User: The target is the response regulatory domain-containing protein from unclassified Bosea, and the binder is a 72-residue minibinder.
Target sequence: MSSLVVLVVEDDAMIRMDVVSMIEDAGIEVVEASNADEAILLLESRPEITVVFTDIEMPGSMNGLKLAFAVRDRWPPVTIIIASGRIRPQPDEMPTDVTFLRKPYSEASVMEAVRRAA
Starting binder: SMTRIERFEFFINNFRPILLKRLDEYAEAGEEVKRTGTKESKDRLQDVGLIIAQLLIGGENQKRFLKEDLAK

Structure prediction before any mutation:
């Protein structure tokens, strides 16, 4: 378990590309999803995924917080990083053992969170 | 995922239209705050503003990546 594979879940294509670039430039493998449903399918088909980085405030049928609960429930070893802007959920409103990033986040803060998951 | 060349092309073609759309949304949200003053309208304005801030950070990152590539 020495290698990281990060699933980046972000609905904004430009922001998603930026986060992916940060992580891949550090030599870490990335898998992309534009919504929570796609993320679930990838987690089901790609057992090598070790970290999920998700924006909590995604539009659609499942937001990033709901995704985080599903990940904790179905893939307990997976490290969860949640990014959110205006709202910071209380600890009892989040799954256990998540890393929380406030928007706007920097490359440094993303990479700190990802490397800590190692 | 995209190659570095594909990412640069995507950035060049899409950053300005995406940013301009979000700036329009920000202006619309600002007018909604003026008209209604509700918590919901203020929250929307803040949410769009945070998206714009995140986009601008990403734009600076892409400019830096390009500059580093050209220096090679």
């Amino acid at each position: 378990m020495s290698s990281l594979v990060v699933l980046v879940v972000e609905d904004d294509a430009m922001i998603r590309m930026d986060v992916v670039s940060m992580i891949e430039d550090a030599g870490i493998e990335v898998v992309e999803a534009s919504n929570a449903d796609e993320a679930i399918l990838l987690l089901e088909s790609r057992p090598e995924i070790t970290v999920v980085f998700t924006d909590i405030e995604m539009p659609g049928s499942m937001n990033g917080l709901k995704l985080a609960f599903a990940v904790r429930d179905r893939w307990p070893p997976v490290t969860i990083i949640i990014a959110s802007g205006r709202i910071r959920p209380q600890p009892d409103e989040m799954p256990t053992d998540v890393t929380f990033l406030r928007k706007p986040y920097s490359e440094a803060s993303v990479m700190e969170a990802v490397r800590r998951a190692a | 995922s995209m190659t570095r060349i594909e990412r640069f092309e995507f950035f060049i073609n899409n950053f300005r239209p995406i940013l301009l759309k979000r700036l329009d949304e920000y202006a619309e949200a600002g007018e909604e705050v003026k008209r209604t003053g509700t918590k919901e309208s203020k929250d929307r304005l803040q949410d769009v503003g945070l998206i714009i801030a995140q986009l601008l950070i990403g734009g600076e990152n892409q400019k830096r990546f390009l500059k580093e590539d050209l220096a090679k």
The structures are computed, and so is each effect: it is a prediction model's judgement of the interface, with no experiment behind it. The first step is F65L, in the binder's helix 2. What does Phe65 do, and what happens?

Expert: Phe65 rests against the target's Ser21. With leucine there, the modelled interface improves, and F65L joins the running best. Leu65 itself makes only marginal contact, near the target's Asp25, while the binder's Gln62 gains a hydrogen bond to Ser21. One possible reason is that a smaller side chain leaves more room for polar contacts around Ser21.

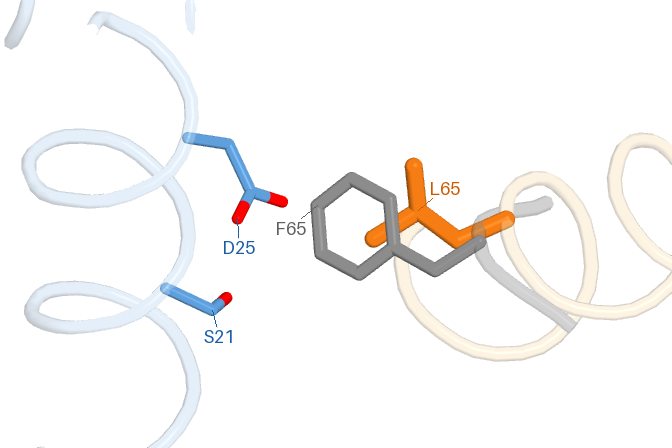
F65L in close-up, with the old side chain gray, the new one orange, and the target's Ser21 and Asp25 blue. Throughout, dashed lines are the polar contacts of just the one model drawn; the text counts only contacts that most of the models share.

User: Next is F10L, in helix 1. What is Phe10 touching?

Expert: Phe10 lies against three target residues: Ala13, Met14 and Met17. The mutation is predicted to be severely damaging, so phenylalanine stays. Leu10 keeps only Met17. The neighboring Phe11 picks up Met14 and Met17, but the binder's Met2 lets go of Met17. Leucine is smaller and has no aromatic ring, so it probably covers this greasy patch less well.

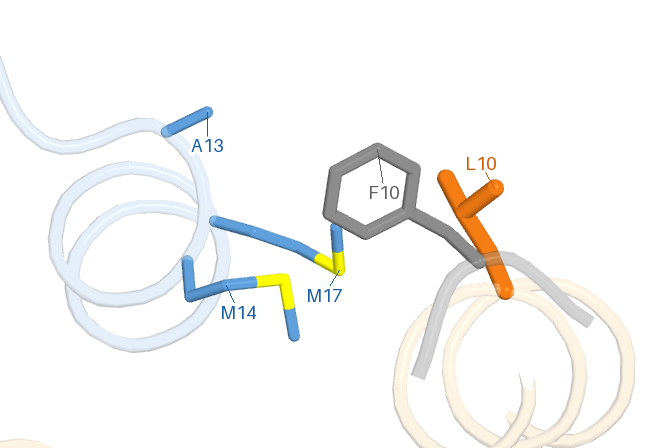
F10L beside the target's Ala13, Met14 and Met17.

User: What about F8Y, also in helix 1?

Expert: Phe8 has no lasting contact with the target. Even so, the predicted effect is negative, and the running best is unchanged. Tyr8 makes no target contact either. The one recorded change is that Met2 loses its contact with the target's Met17, and that alone doesn't explain the result.

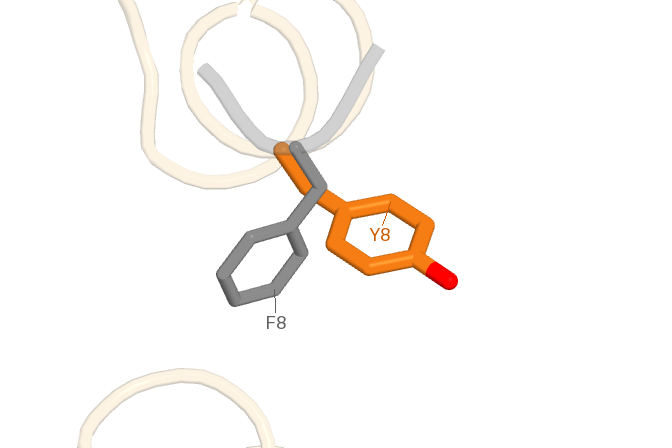
F8Y, with no target residue close enough to be drawn.

User: The next step makes two mutations together: L23K in helix 1 and G58A in helix 2. What were those residues doing?

Expert: Leu23 touches nothing on the target, and Gly58 only grazes Asp18. Together the mutations are predicted to be advantageous, and both are carried forward. Lys23 still has no target contact, whereas Ala58 now sits against Asp18, and the binder's Phe11 reaches Met14. The added methyl group at 58 may help fill the space beside Asp18, but this step can't divide the credit between the two mutations.

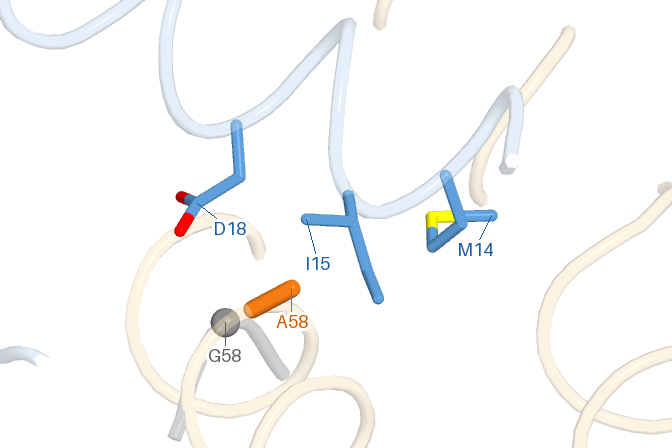
G58A beside the target's Met14, Ile15 and Asp18.

User: Now F8Y again, this time on the updated running best. Does the new background matter?

Expert: Phe8 still has no steady contact with the target. Here the mutation is predicted to be tolerated, with no real change, so Phe8 is kept. Tyr8 remains out of contact as well. The contacts don't show why the same mutation looked worse earlier, so the effect seems to depend on background.

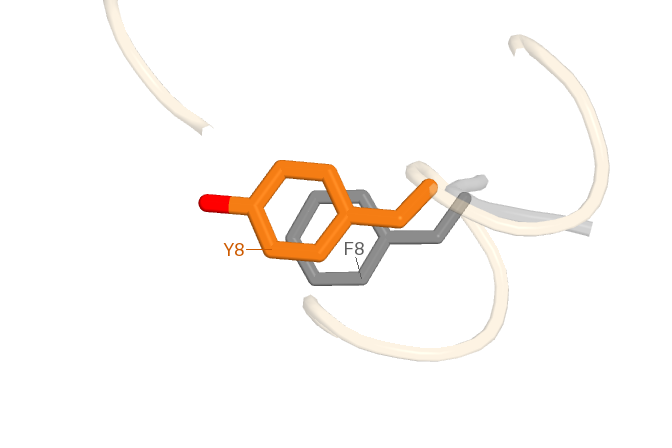
F8Y in the updated design, with no target residue close enough to be drawn.

User: Then another pair: R22M in helix 1 with L55E in helix 2. What is at stake?

Expert: Arg22 is only marginally in contact with the target's Asp12, while Leu55 lies against Met14 and Ile15. The modelled interface deteriorates sharply, and neither mutation is kept. The model no longer places the binder with confidence, so there are no new contacts to read. Putting a negative charge where leucine met two greasy residues is a likely problem, but R22M could also be responsible.

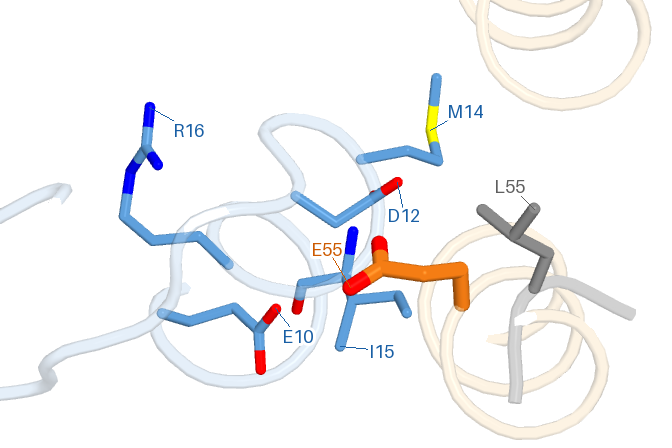
L55E laid onto the earlier design's pose, near the target's Glu10, Asp12, Met14, Ile15 and Arg16.

User: What if A58G takes position 58 back to glycine, leaving Lys23 in place?

Expert: Ala58 sits against the target's Asp18. Removing it is predicted to be highly damaging, so alanine stays. No reliable placement remains from which to read Gly58's contacts. Because Lys23 is present throughout, this step isolates position 58 and suggests that alanine matters in this design. Losing the small contact with Asp18 may contribute, as may glycine's greater flexibility within a helix.

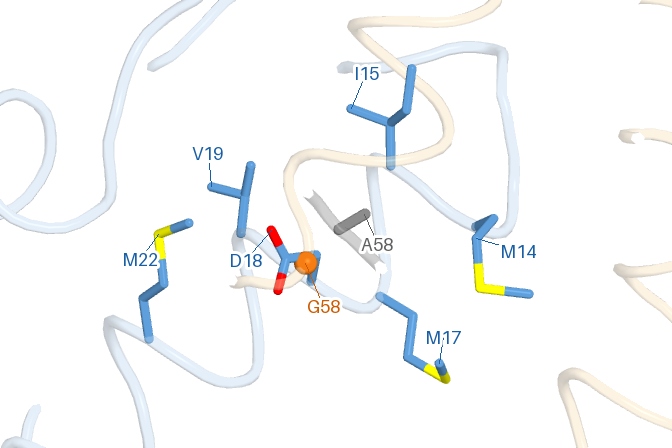
A58G laid onto the earlier design's pose, near the target's Met14, Ile15, Met17, Asp18, Val19 and Met22.

User: Next is A53V, in helix 2. What does Ala53 meet?

Expert: It meets the target's Pro104. The mutation is predicted to be tolerated, neither helping nor hurting noticeably, and Ala53 is retained. Val53 keeps the Pro104 contact. Around the target's Arg86, however, Asp43 loses its salt bridge, Gln46 loses its contact, and Lys39 is no longer close enough for its like charge to count. These changes may offset one another.

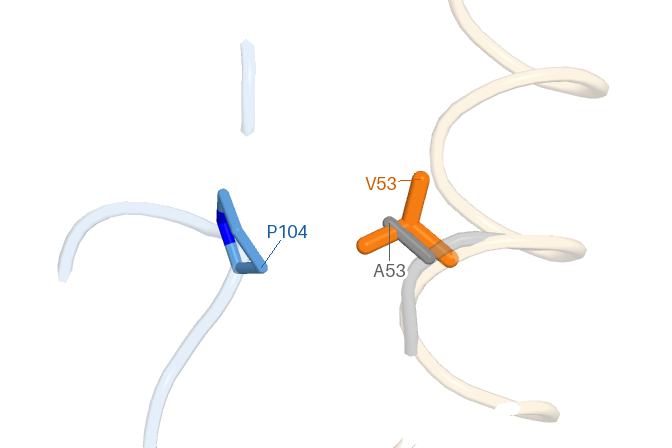
A53V beside the target's Pro104.

User: Now two helix 1 mutations at once, F11L and F15R. What do the phenylalanines do?

Expert: Both lie against the target's Met14. The predicted effect of the pair is strongly negative, so both phenylalanines stay. Leu11 and Arg15 each still touch Met14, and Ala58 reaches it too, but Ile18 loses it. Contact alone is evidently not enough. Swapping an aromatic ring for a charged chain beside methionine is a plausible cause, though F11L may share the blame.

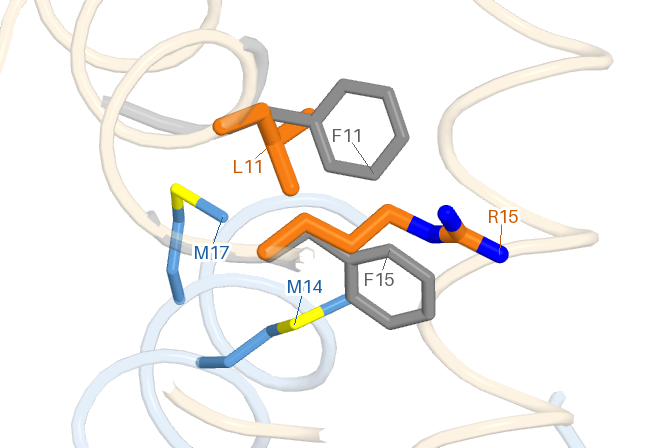
F11L and F15R near the target's Met14 and Met17.

User: What about F15I on its own?

Expert: Phe15 again starts out against Met14. The modelled interface becomes much worse, and the mutation is dropped. Ile15 on the binder still touches Met14, Arg4 gains a salt bridge to the target's Asp25, and Leu50 reaches Lys103. Since those gains don't rescue the design, the missing aromatic ring is the likeliest loss.

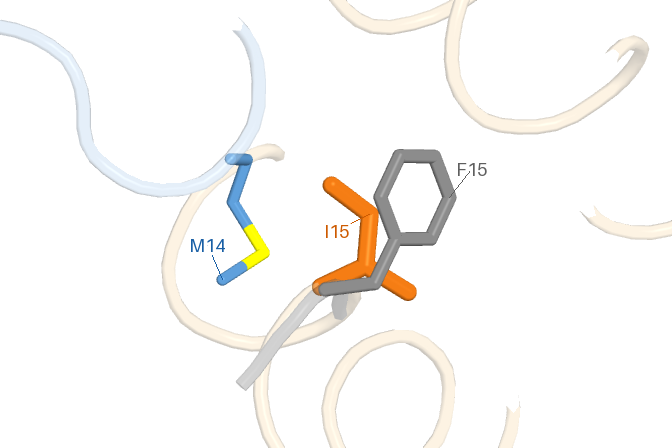
F15I beside the target's Met14.

User: The next pair is F11M in helix 1 and L50F in helix 2. What do they start from?

Expert: Phe11 touches the target's Met14, and Leu50 touches Gly85 and Arg86. Together the mutations are predicted to be tolerated, with the outcome about level, so the running best stands. Met11 holds on to Met14, and Phe50 adds Lys103 and Pro104 to its contacts. Ala58 and Gln62 also reach Met14, while Ile18 loses it. The larger ring at 50 touches more of the target without a predicted benefit, though F11M could be masking one.

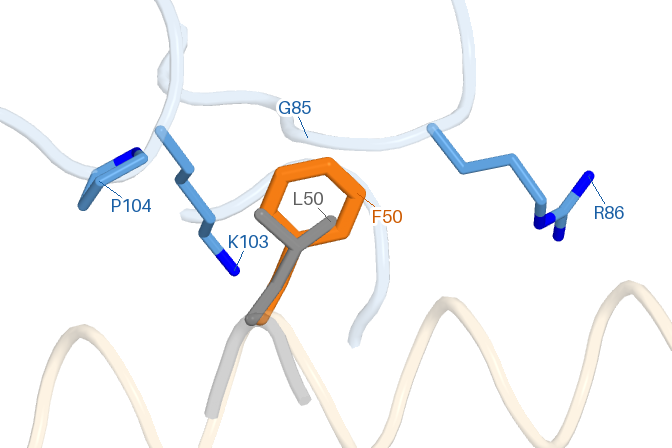
L50F near the target's Gly85, Arg86, Lys103 and Pro104.

User: Now R7F in helix 1 together with D47P in helix 2. Which contacts are involved?

Expert: Arg7 lies along Met17 and Ser21, hydrogen-bonds to Ser21, and forms salt bridges with Glu24 and Asp25. Asp47 pairs with the target's Arg86, though it also sits near the like-charged Glu57. The double mutation is predicted to be very damaging and is rejected. The binder loses its confident placement, leaving no new contacts to compare. Both mutations remove a charge that had an opposite partner, so either or both could be at fault.

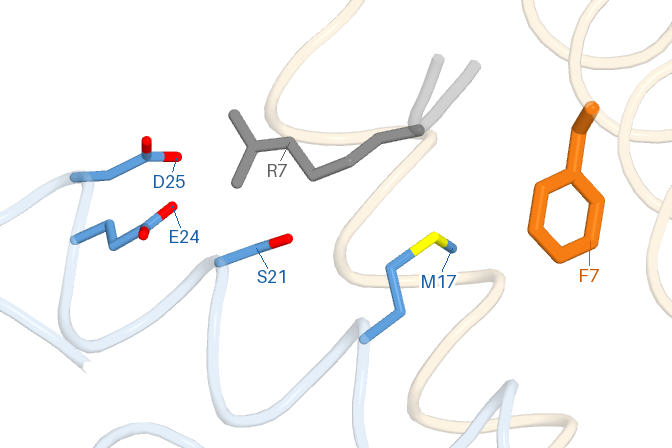
R7F laid onto the earlier design's pose, near the target's Met17, Ser21, Glu24 and Asp25.

User: And R22M alone, without L55E?

Expert: Arg22 has only a marginal contact with Asp12. Nevertheless, the predicted effect is heavily negative, and arginine stays. Again the model offers no dependable pose. Methionine can't offer the positive charge that suits the target's acidic Asp12, which may be the reason, although so slight a contact hardly accounts for so large a drop. R22M could therefore have caused much of the earlier double mutation's trouble, leaving L55E unresolved.

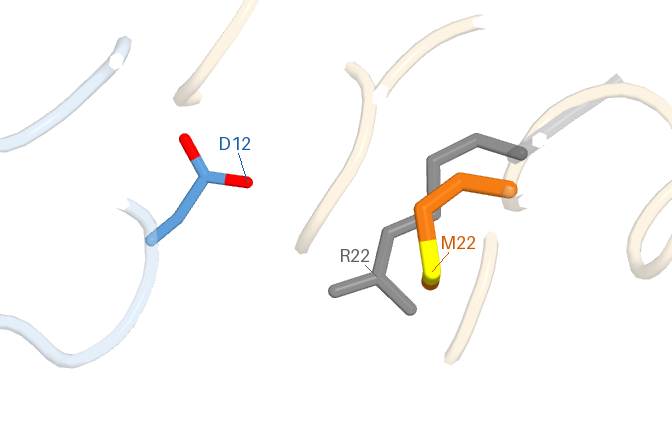
R22M laid onto the earlier design's pose, beside the target's Asp12.

User: Back to position 15, now with F15Y. How does tyrosine compare?

Expert: Phe15 is in contact with the target's Met14. With tyrosine, the modelled interface improves, and F15Y enters the running best. Tyr15 keeps the Met14 contact, and no other contact change is recorded. Tyrosine preserves the aromatic ring that isoleucine and arginine lack, which fits all three results here. Why it surpasses phenylalanine isn't visible in the contacts.

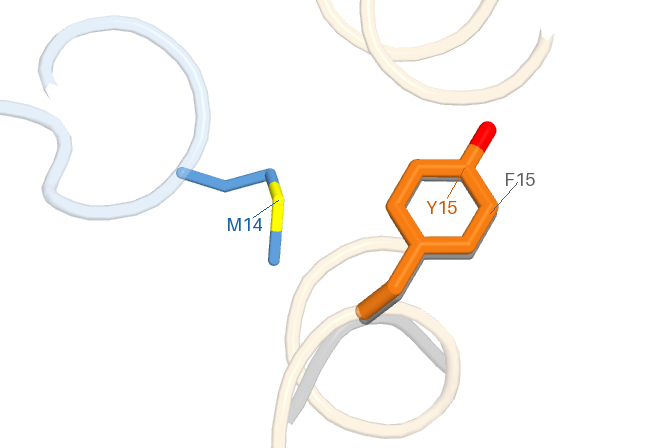
F15Y beside the target's Met14.

User: What happens with R7D, which reverses the charge at position 7?

Expert: Arg7 touches Met17 and Ser21 and bridges to Glu24 and Asp25. The mutation is predicted to be damaging, so Arg7 remains. Asp7 retains only Met17. Arg4 takes up a salt bridge with Asp25, but Arg22 loses its bridge to Asp12, and Gln62 loses its hydrogen bonds to Asp18 and Ser21. A negative side chain facing two acidic residues probably repels them.

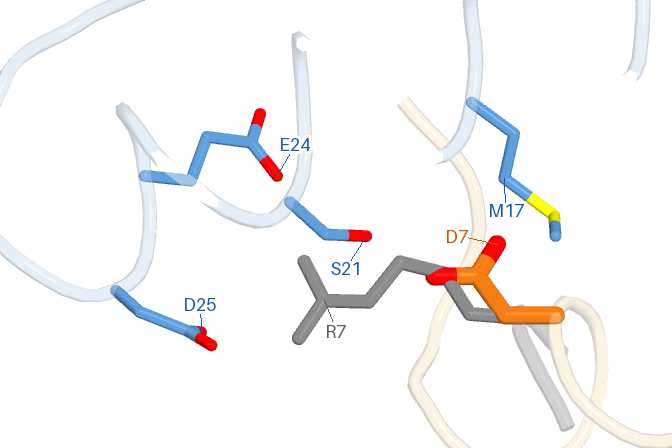
R7D near the target's Met17, Ser21, Glu24 and Asp25.

User: And R7L, which removes the charge without reversing it?

Expert: The starting contacts are the same: Met17, Ser21, Glu24 and Asp25. The predicted effect is again negative, this time by a large margin, and leucine is not adopted. Leu7 keeps Met17 alone. Arg4 bridges to Asp25 and Phe11 reaches Met17, but Ser1 loses Glu24, Phe10 loses Ala13, and Ile57 loses Pro104. A greasy side chain can't pair with the acidic residues, though the contacts don't explain why leucine fares worse than aspartate.

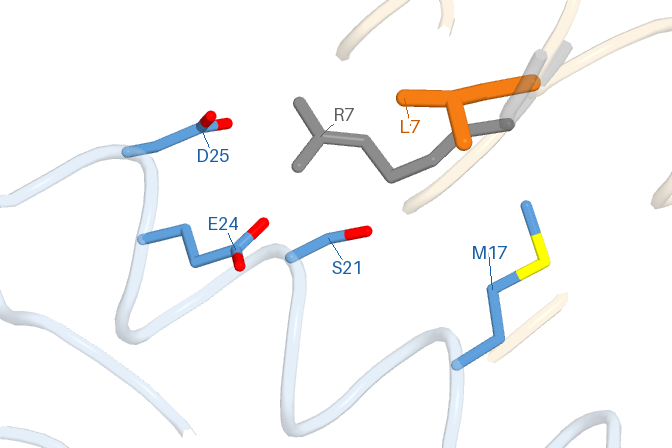
R7L near the target's Met17, Ser21, Glu24 and Asp25.

User: Next, I18V in helix 1 is paired with L65F, which restores the original residue at 65. What do the current residues touch?

Expert: Ile18 has marginal contact with Asp12 and Met14, and Leu65 with Ser21 and Asp25. The pair is predicted to be severely damaging, so Ile18 and Leu65 stay. Val18 rests against Met14, and Phe65 gains Ser21, Met22 and Glu107. Yet Ser1 loses Glu24, while Arg7 loses Ser21 and its bridge to Asp25. The bulkier Phe65 may disturb this polar area, which agrees with the first step, but I18V prevents a clean assignment.

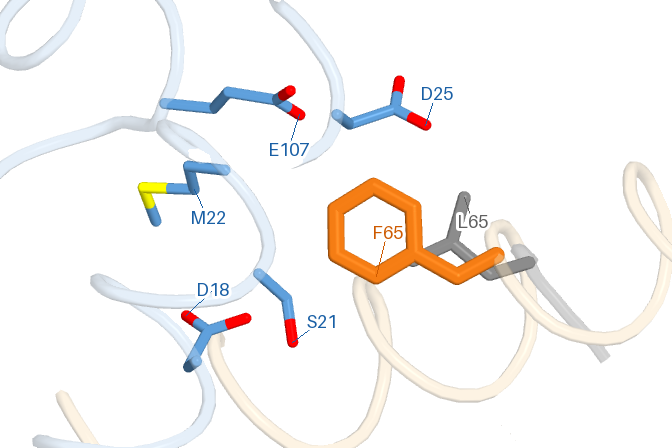
L65F near the target's Asp18, Ser21, Met22, Asp25 and Glu107.

User: How about R4K, near the start of helix 1?

Expert: Arg4 has no steady target contact in the running best. The mutation is predicted to be tolerated, with the result essentially level, and Arg4 is kept. Lys4 makes no steady contact either. Both side chains are positively charged, so a small effect is unsurprising.

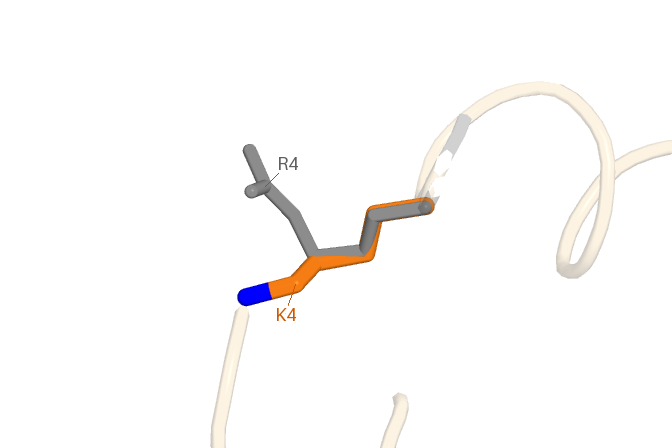
R4K, with no target residue close enough to be drawn.

User: The last step is R16P, in the middle of helix 1. What does Arg16 contribute?

Expert: It makes no steady contact with the target. The predicted effect is neutral, and arginine remains. Pro16 doesn't touch the target either, so no direct contact is at stake. Proline often disrupts helices, however, so this tolerance deserves caution.

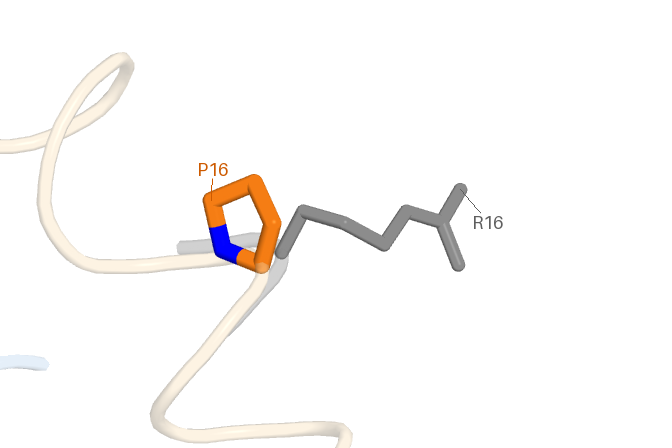
R16P, with no target residue close enough to be drawn.

User: Where does that leave the design, and what does this target want from a binder?

Expert: The overall best carries F65L, L23K, G58A and F15Y, and its interface is predicted to be far better than the starting one.
Final binder: SMTRIERFEFFINNYRPILLKRKDEYAEAGEEVKRTGTKESKDRLQDVGLIIAQLLIAGENQKRLLKEDLAK

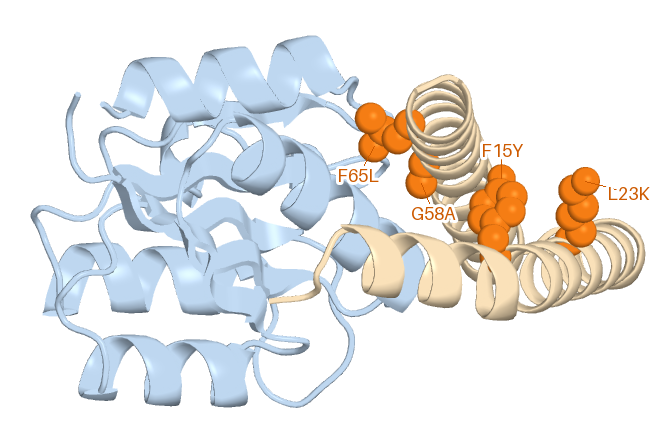
The whole final complex, with the target pale blue, the binder pale orange, and the side chains that differ from the start as orange spheres.

The predictions favor an aromatic face on helix 1 against the target's Ala13, Met14 and Met17. Position 10 wants phenylalanine rather than leucine, and position 15 wants an aromatic residue, with tyrosine preferred. Position 11 may accept methionine, though that was tried only alongside L50F. Next to this face, Arg7 should stay positive to meet Glu24 and Asp25, and Arg22 should stay near Asp12.

On helix 2, a small alanine at 58 suits the space by Asp18, and leucine looks better than phenylalanine at 65. Position 53 tolerates alanine or valine against Pro104. Leu55 lies on Met14 and Ile15, where a greasy side chain makes sense, but L55E was never tested alone. Asp43 and Asp47 pair with Arg86, Gln54 meets Ile15, Pro104 and Tyr105, and Asn61 bonds to Asp18. Those contacts look worth keeping, although no step tests any of them in isolation.

What to avoid, then, is losing the aromatic ring at 10 or 15, losing the positive charge at 7 or 22, or returning 58 to glycine. Extra contacts are no guarantee either: several mutations gain some and are still predicted to be worse.